Editing a minibinder against a SnoaL-like domain-containing protein

The target is a SnoaL-like domain-containing protein from Pseudonocardiaceae.

Target sequence: MIVTDIDVADAVGIQALYARYAHAIDGGDGETWADCYTADGTYWSSTFGTRSGRDALREFAVAHFEEWREQGITTQHWINQSRFEPTSWGISGRTYVLLMGARESGPPVAMLQTEYHDELVRDAGRWRLRRRASHAQCRLVVPPVSP

Starting binder sequence: GLPEAQALYREFKADYDAIQRYFAENPPESVSPAQQEYDAVMDGAFRVISRMRFKQMRKENADNPDVVALMDKGLALLR

Predicted starting complex, target first:
């Protein structure tokens, strides 16, 4: 569900960006994930640290995916319940997120509950993240290994 | 740099040693199944995050052999 102060077309475009973002990082597509950001864009996470610029973002997305894969964990970023406000430079967003994780043989686990604080801008004809701050609201957990 | 890597390792090692001591004093067969699962998921998360931090620090300081060696020392504990 979208909670918004902005034009419907912009809200749809941003939700498409969020979907592209989630599928990219959960699939290890570092190029597509970094392309969700402006060239000088910044990802900050209280859990995973900070990356700025496309090379660092690309490398982070690949490394993040590879660590989960090495652990035998499939992830899904569930990005929902966005609130948007127009600004002089673009759109400010606040969004709820669950980082879900599952092993092949176990039930899925909500590994992290976080809130994204987003700075969204029009960049070369599309919406991109200038900044995303991820504020974790719990400690990370992982699905247990089957005995 | 090296001071940041040393701080990272020191914080990790303090937690790692406390967790190892906890498991020595509370072996899985001595605690409830609910506690056993809780302990396993928390330890697993600690190990994943620690590995990610060591790999990132190692990569950012690849030209500093003292940092590389220290991060590899941490990763060896998490193997």
């Amino acid at each position: 569900m979208i909670v918004t102060d902005i034009d419907v077309a912009d809200a749809v475009g941003i939700q498409a960006l969020y979907a592209r973002y989630a599928h990219a990082i959960d699939g290890g597509d570092g190029e597509t994930w970094a392309d969700c950001y402006t060239a000088d864009g910044t990802y900050w996470s209280s859990t995973f640290g900070t990356r700025s610029g496309r090379d660092a973002l690309r490398e982070f997305a690949v490394a993040h995916f590879e660590e989960w894969r090495e652990q035998g964990i499939t992830t899904q970023h569930w990005i929902n319940q966005s609130r948007f406000e127009p600004t002089s430079w673009g759109i400010s967003g606040r969004t709820y997120v669950l980082l879900m994780g599952a092993r092949e043989s176990g039930p899925p686990v909500a590994m992290l509950q976080t809130e994204y604080h987003d700075e969204l801008v029009r960049d070369a004809g599309r919406w991109r993240l200038r900044r995303r701050a991820s504020h974790a609201q719990c400690r990370l957990v992982v699905p247990p290994v089957s005995p | 740099g090296l001071p940041e890597a040393q701080a990272l390792y020191r914080e990790f090692k303090a937690d790692y040693d406390a967790i190892q001591r906890y498991f020595a004093e509370n072996p899985p067969e001595s605690v409830s199944p609910a506690q056993q699962e809780y302990d396993a998921v928390m330890d697993g998360a600690f190990r994943v995050i620690s590995r990610m931090r060591f790999k990132q620090m190692r990569k950012e300081n690849a030209d500093n052999p003292d940092v590389v060696a220290l991060m590899d020392k941490g990763l060896a504990l998490l193997r």

All structures and binding changes described here are computed predictions, not experimental observations.

Is the Q56R variant predicted to bind more tightly than the starting binder, the initial baseline?

Result: Yes, more tightly, and it becomes the baseline. In the binder's second helix, Gln56 hydrogen-bonds to target Arg51 and rests against it. Arg56 still leans on that residue but bonds to the backbone of target Thr50. The new bond may outweigh the cost of bringing positive charges together.

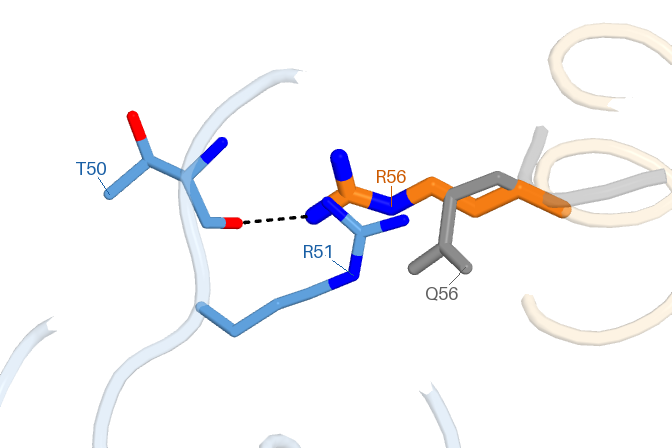
Q56R beside target Thr50 and Arg51, with the old side chain gray, the new one orange and target residues blue. These views use one predicted model apiece and draw its polar contacts as dashes; the text follows the consensus of the predictions, so the two can differ.

Briefly, what is V48A predicted to do to binding?

Result: It impairs it. Binder Val48, in the second helix, sits against target Trp68 and Gln71, whereas the smaller alanine meets Glu67 and Trp68. Binder Arg51 also loses its salt bridge to target Glu70. Either reduced packing or the missing bridge could be responsible.

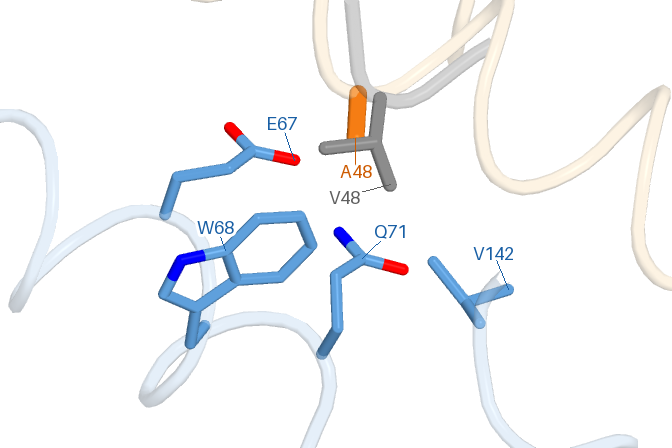
V48A with target Glu67, Trp68 and Gln71.

Is M52L estimated to strengthen, weaken or preserve binding?

Result: It weakens binding, by this estimate. Binder Met52, a turn further along the helix, contacts target Phe48, Glu67 and Trp68. Branched leucine may fit less well than flexible methionine, but the variant cannot be placed reliably, so its contacts are unknown.

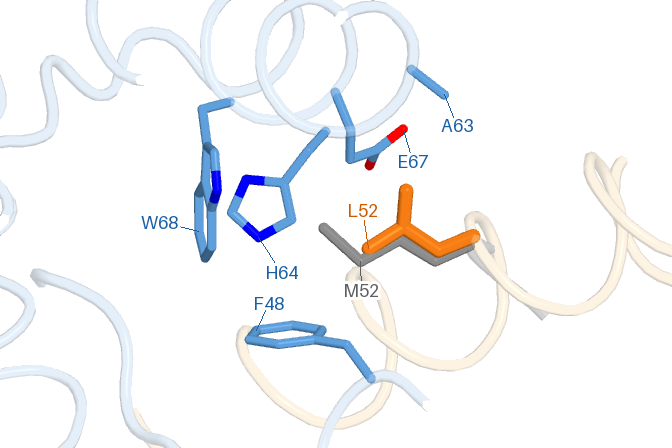
M52L among target Phe48, His64, Glu67 and Trp68.

Would the V48H variant be expected to bind less well than the baseline?

Result: Yes, far less well. No dependable bound structure emerges. Histidine is larger and more polar than valine, and may not fit the space beside target Trp68 and Gln71.

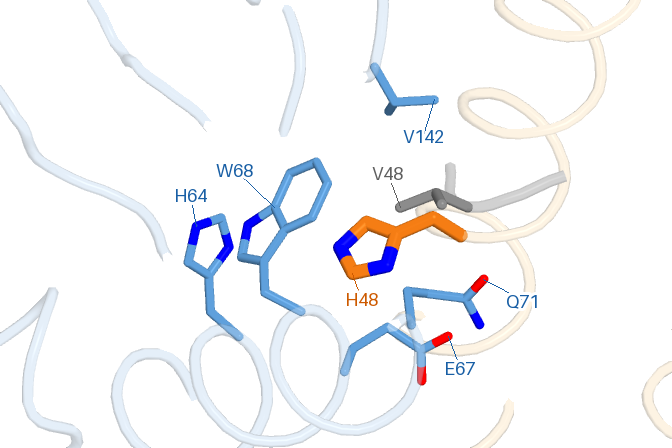
V48H near target His64, Glu67, Trp68 and Gln71.

What is the predicted binding outcome of D43L/V48A/I49T?

Result: A large improvement, and these second-helix edits join Q56R in the baseline. Binder Leu43 grazes target Val142, where aspartate had no lasting contact. Binder Ala48 trades target Gln71 for Glu67 while keeping Trp68, and Thr49 retains isoleucine's contact with target Phe48 but not Leu140.

The binder also shifts position. Its Asp15 gains a salt bridge to target Arg139, and its Glu37 gains one to target Arg103, plus a hydrogen bond to Ser105. Meanwhile, binder Val41 leaves target Val141 and Pro144, and binder Met42 leaves Arg139. The new seating plausibly explains the gain, though no single edit can take credit. V48A was harmful alone, so an edit that loses in isolation can still belong to a better combination.

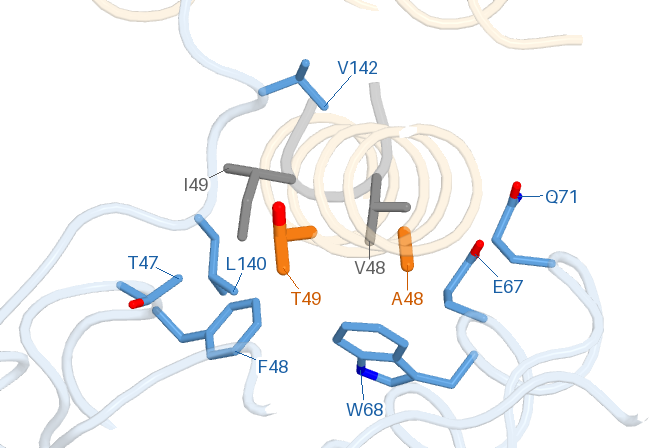
V48A/I49T with target Phe48, Glu67, Trp68, Gln71 and Leu140.

Does the A48P variant bind more tightly than the baseline in the prediction?

Result: No, it is far weaker. Proline keeps alanine's contacts with target Glu67 and Trp68 and adds Gln71, while binder Ala40 and Arg51 gain packing against target Arg103 and Glu67, respectively. These contacts do not explain the loss. A likely cause is helix strain, since proline lacks the backbone hydrogen needed for helical hydrogen bonding.

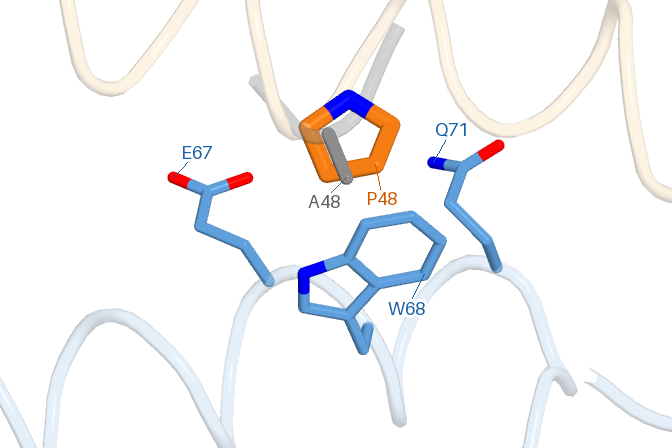
A48P beside target Glu67, Trp68 and Gln71.

In short, how does E37L/L43E/F46M affect modelled binding?

Result: It impairs it greatly, leaving the binder's placement uncertain. In the baseline's second helix, Leu43 and Phe46 only brush target Val142 and Leu140, respectively, while Glu37 bonds to target Arg103 and Ser105. Leucine cannot form those bonds, which makes E37L a suspect, although this variant does not separate the edits.

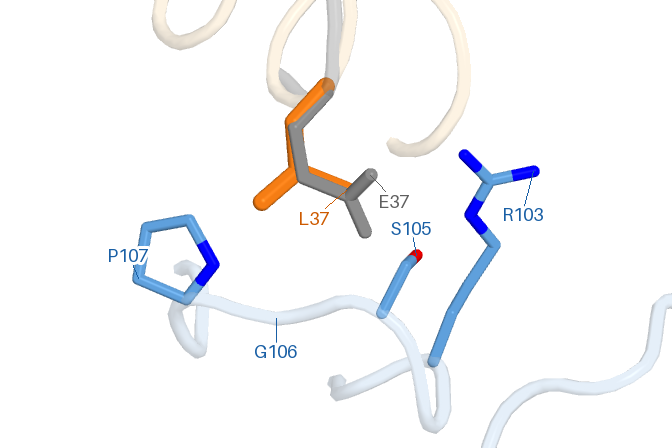
E37L overlaid on the baseline pose, with target Arg103, Ser105, Gly106 and Pro107.

What is the best estimate for D39N: stronger, weaker or preserved binding?

Result: Binding is predicted to stay about the same, and the baseline keeps Asp39. This second-helix residue skims target Val142, and neutral asparagine skims Pro144 instead. Binder Glu37 adds a hydrogen bond to the backbone of target Gly106 without evident benefit. The charge at position 39 seems to matter little.

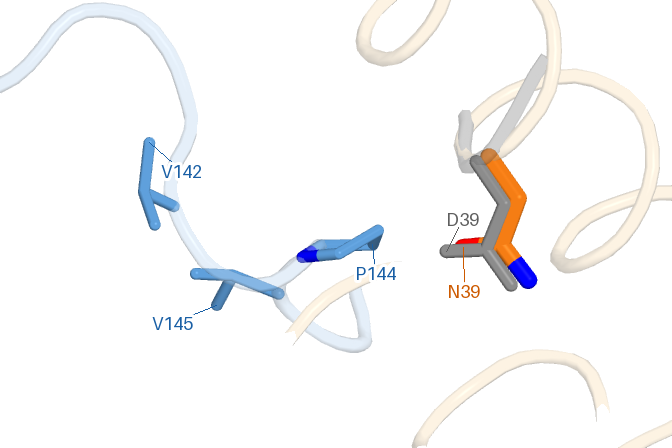
D39N near target Val142, Pro144 and Val145.

Would E37L alone be predicted to bind less well than the baseline?

Result: Yes, less well. Binder Glu37 forms a salt bridge with target Arg103, hydrogen-bonds to Ser105 and lies against Gly106 and Pro107. Leucine keeps only the Pro107 contact. With the edit isolated, the loss suggests that this target loop prefers a carboxylate to a hydrophobic side chain.

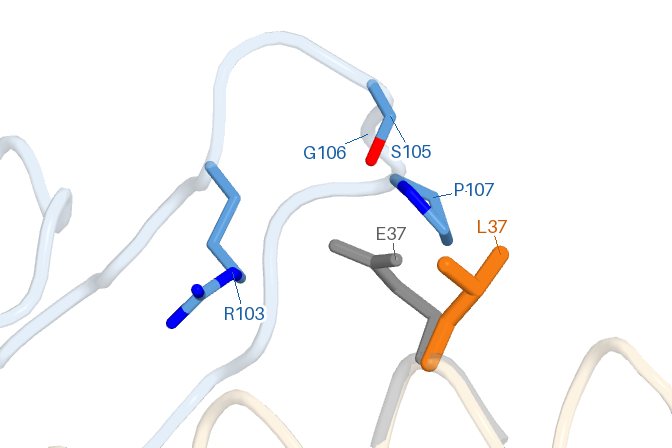
E37L beside target Arg103, Ser105, Gly106 and Pro107.

What is the computed binding outcome of D15E/E37Q/K55L?

Result: A large reduction, with no trustworthy bound arrangement. Each edit alters a salt bridge. Binder Asp15, in the first helix, is lengthened opposite target Arg139; binder Glu37 loses its charge opposite target Arg103; and binder Lys55, in the second helix, loses its charge opposite target Glu67. Disturbing them together may unseat the binder.

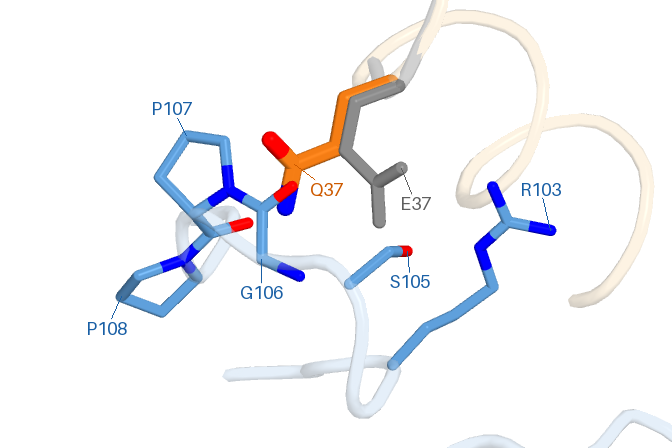
E37Q overlaid on the baseline pose, near target Arg103, Ser105 and Pro107.

Is the I19L/D39E/R56L variant expected to bind more tightly than the baseline?

Result: No, far more weakly. Binder positions 19, in the first helix, and 39 both lose touch with target Val142. Leu56 lies against target Arg51, Glu59, Phe60 and Ala63, but cannot make arginine's hydrogen bonds to the backbone of target Phe48 and Thr50.

The binder moves, bringing its Glu37 against target Pro144 and its Val41 against target Val141, with a backbone hydrogen bond to Val142. The links to target Arg139, Arg103 and Ser105 disappear, and the new contacts apparently fail to compensate.

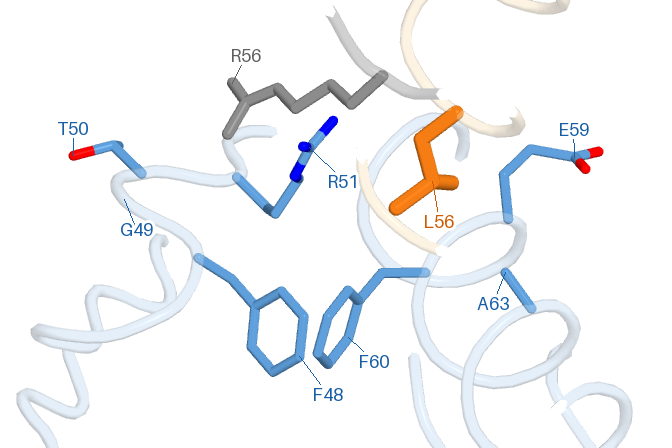
R56L with target Phe48, Thr50, Arg51, Glu59, Phe60 and Ala63.

Briefly, what does M52Y do to predicted binding?

Result: It impairs it severely. Binder Met52 nestles among target Phe48, Phe60, Ala63, His64 and Glu67. With tyrosine the binder shifts, and the ring makes only glancing contact with Phe48 and Glu67. Together with the earlier leucine result, this suggests that the site suits a slender, flexible side chain.

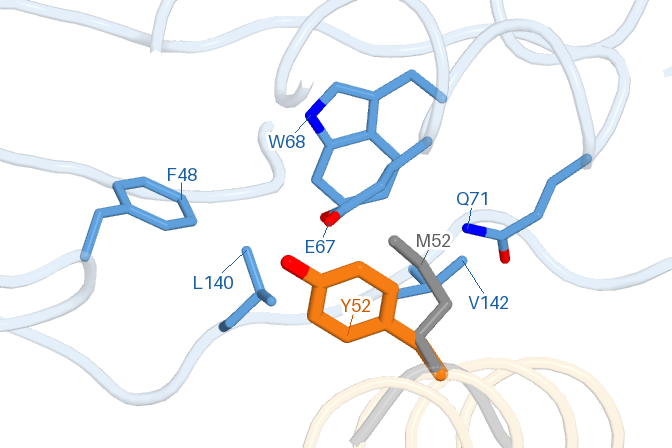
M52Y with the old binder overlaid on the new pose, near target Phe48, Glu67 and Trp68.

Is N26Y/E37R/R56Q estimated to strengthen, weaken or preserve binding?

Result: It weakens binding greatly, by this estimate, and the complex is too uncertain to interpret. Binder Asn26, in a loop, has no stable target contact to lose. Arg37 would put a positive charge near target Arg103, and Gln56 undoes the earlier favorable edit. Both may contribute.

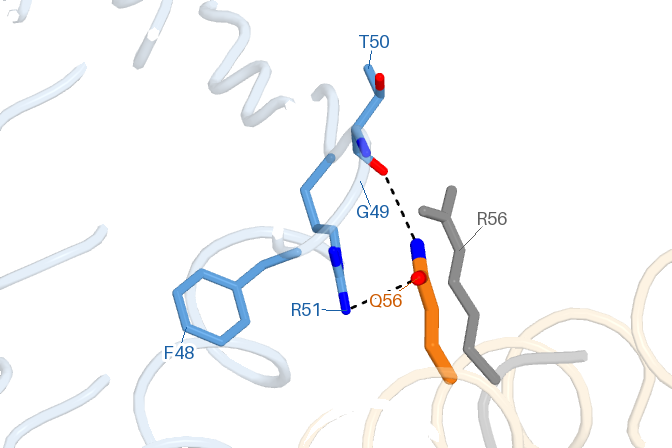
R56Q beside target Phe48, Gly49, Thr50 and Arg51.

Would the E25A/E37Q/A45V variant be expected to bind less well than the baseline?

Result: Yes, far less well. Binder position 25, in the first helix, makes no consistent contact either way. Gln37 stays against target Gly106 and Pro107 and bonds to the latter's backbone, but loses Arg103 and Ser105. In the second helix, Val45 adds target Met111 and Leu140 to alanine's Trp68 contact. The lost charge pairing may outweigh that packing, or valine may itself crowd the site.

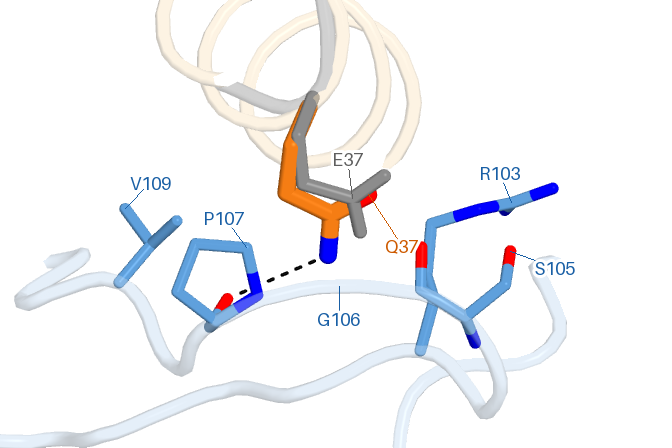
E37Q with target Arg103, Ser105, Gly106 and Pro107.

What binding outcome is predicted for Y22W/R51Y/R56N?

Result: A large reduction, with no reliable placement to inspect. In the baseline, first-helix Tyr22 rests on target Val142, second-helix Arg51 pairs with target Glu67, and Arg56 bonds to the target backbone. A bulkier ring, a lost charge and a shorter reach could each be costly.

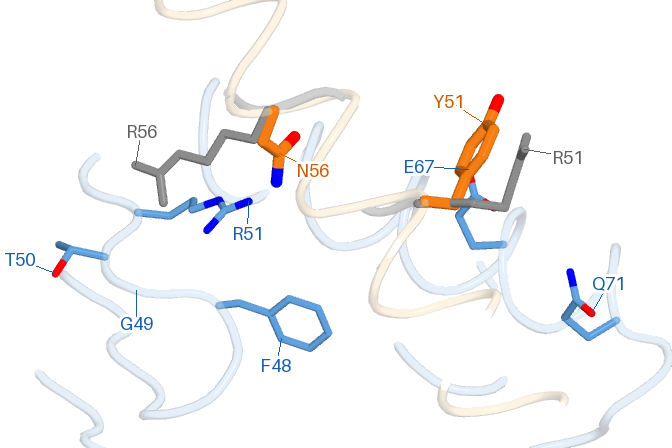
R51Y/R56N overlaid on the baseline pose, with target Phe48, Thr50, Arg51 and Glu67.

Is the Y22L/N26Y/M52Y variant modelled as binding more tightly than the baseline?

Result: No, far more weakly, and its position on the target is unresolved. It removes the binder's aromatic ring beside target Val142, enlarges a noncontacting loop residue and repeats M52Y. That edit was very damaging alone and may be enough to explain the loss.

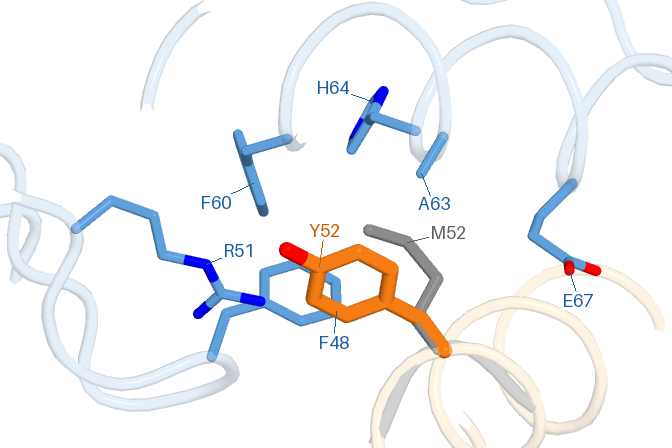
M52Y overlaid on the baseline pose, among target Phe48, Phe60, Ala63, His64 and Glu67.

In short, how does E25M/E37W/A45K affect computed binding?

Result: It impairs it greatly, and no convincing complex emerges. Binder Glu25 has no regular partner on the target. Trp37, however, cannot form a salt bridge with target Arg103, and Lys45 would put a long, charged side chain where alanine meets target Trp68. Either could disrupt the fit.

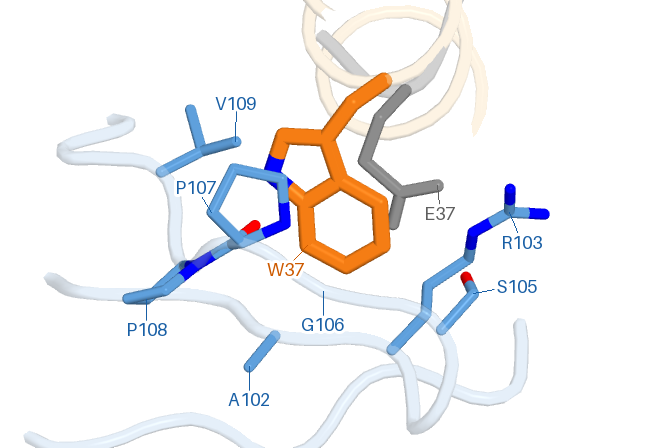
E37W overlaid on the baseline pose, near target Arg103, Ser105, Pro107 and Val109.

The best design overall carries D43L/V48A/I49T/Q56R. It is predicted to bind far better than the starting binder, with a confidently modelled interface.

Final binder sequence: GLPEAQALYREFKADYDAIQRYFAENPPESVSPAQQEYDAVMLGAFRATSRMRFKRMRKENADNPDVVALMDKGLALLR

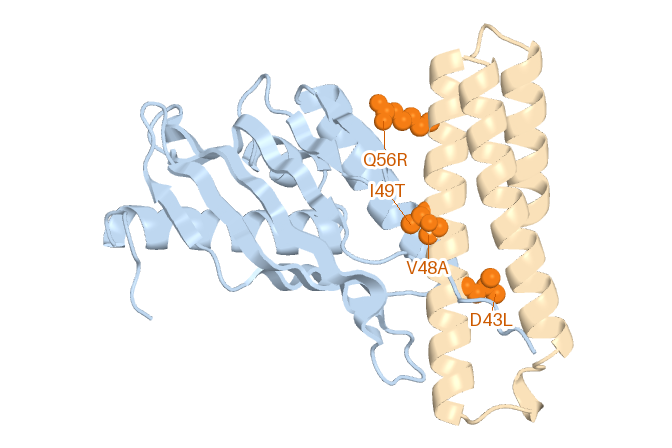
The final complex, with the target pale blue, the binder pale orange and the side chains of D43L/V48A/I49T/Q56R as orange spheres.

What does this target want from a binder?

The predictions favor a helix with flexible Met52 tucked among target Phe48, Phe60, Ala63 and His64. In the final arrangement, small Ala45 and Ala48 meet target Trp68, and Thr49 meets target Phe48, though Ala48 and Thr49 are supported only in combination with Leu43. Binder Val41 and Met42 add hydrophobic contact around target Met111, as do Ile19 and Tyr22 at target Val142.

Around this core, the clearest predicted preferences are for acidic Glu37 facing target Arg103 and Ser105, and long Arg56 donating hydrogen bonds to the target backbone. Further salt bridges, not tested individually, join binder Asp15 to target Arg139, binder Arg51 and Lys55 to target Glu67, and binder Lys59 to target Glu59.

The predictions disfavor removing the binder's negative charge at 37, placing histidine or proline at 48, and putting leucine or tyrosine at 52. They also suggest that extra packing is a poor trade for polar anchors or an intact helix.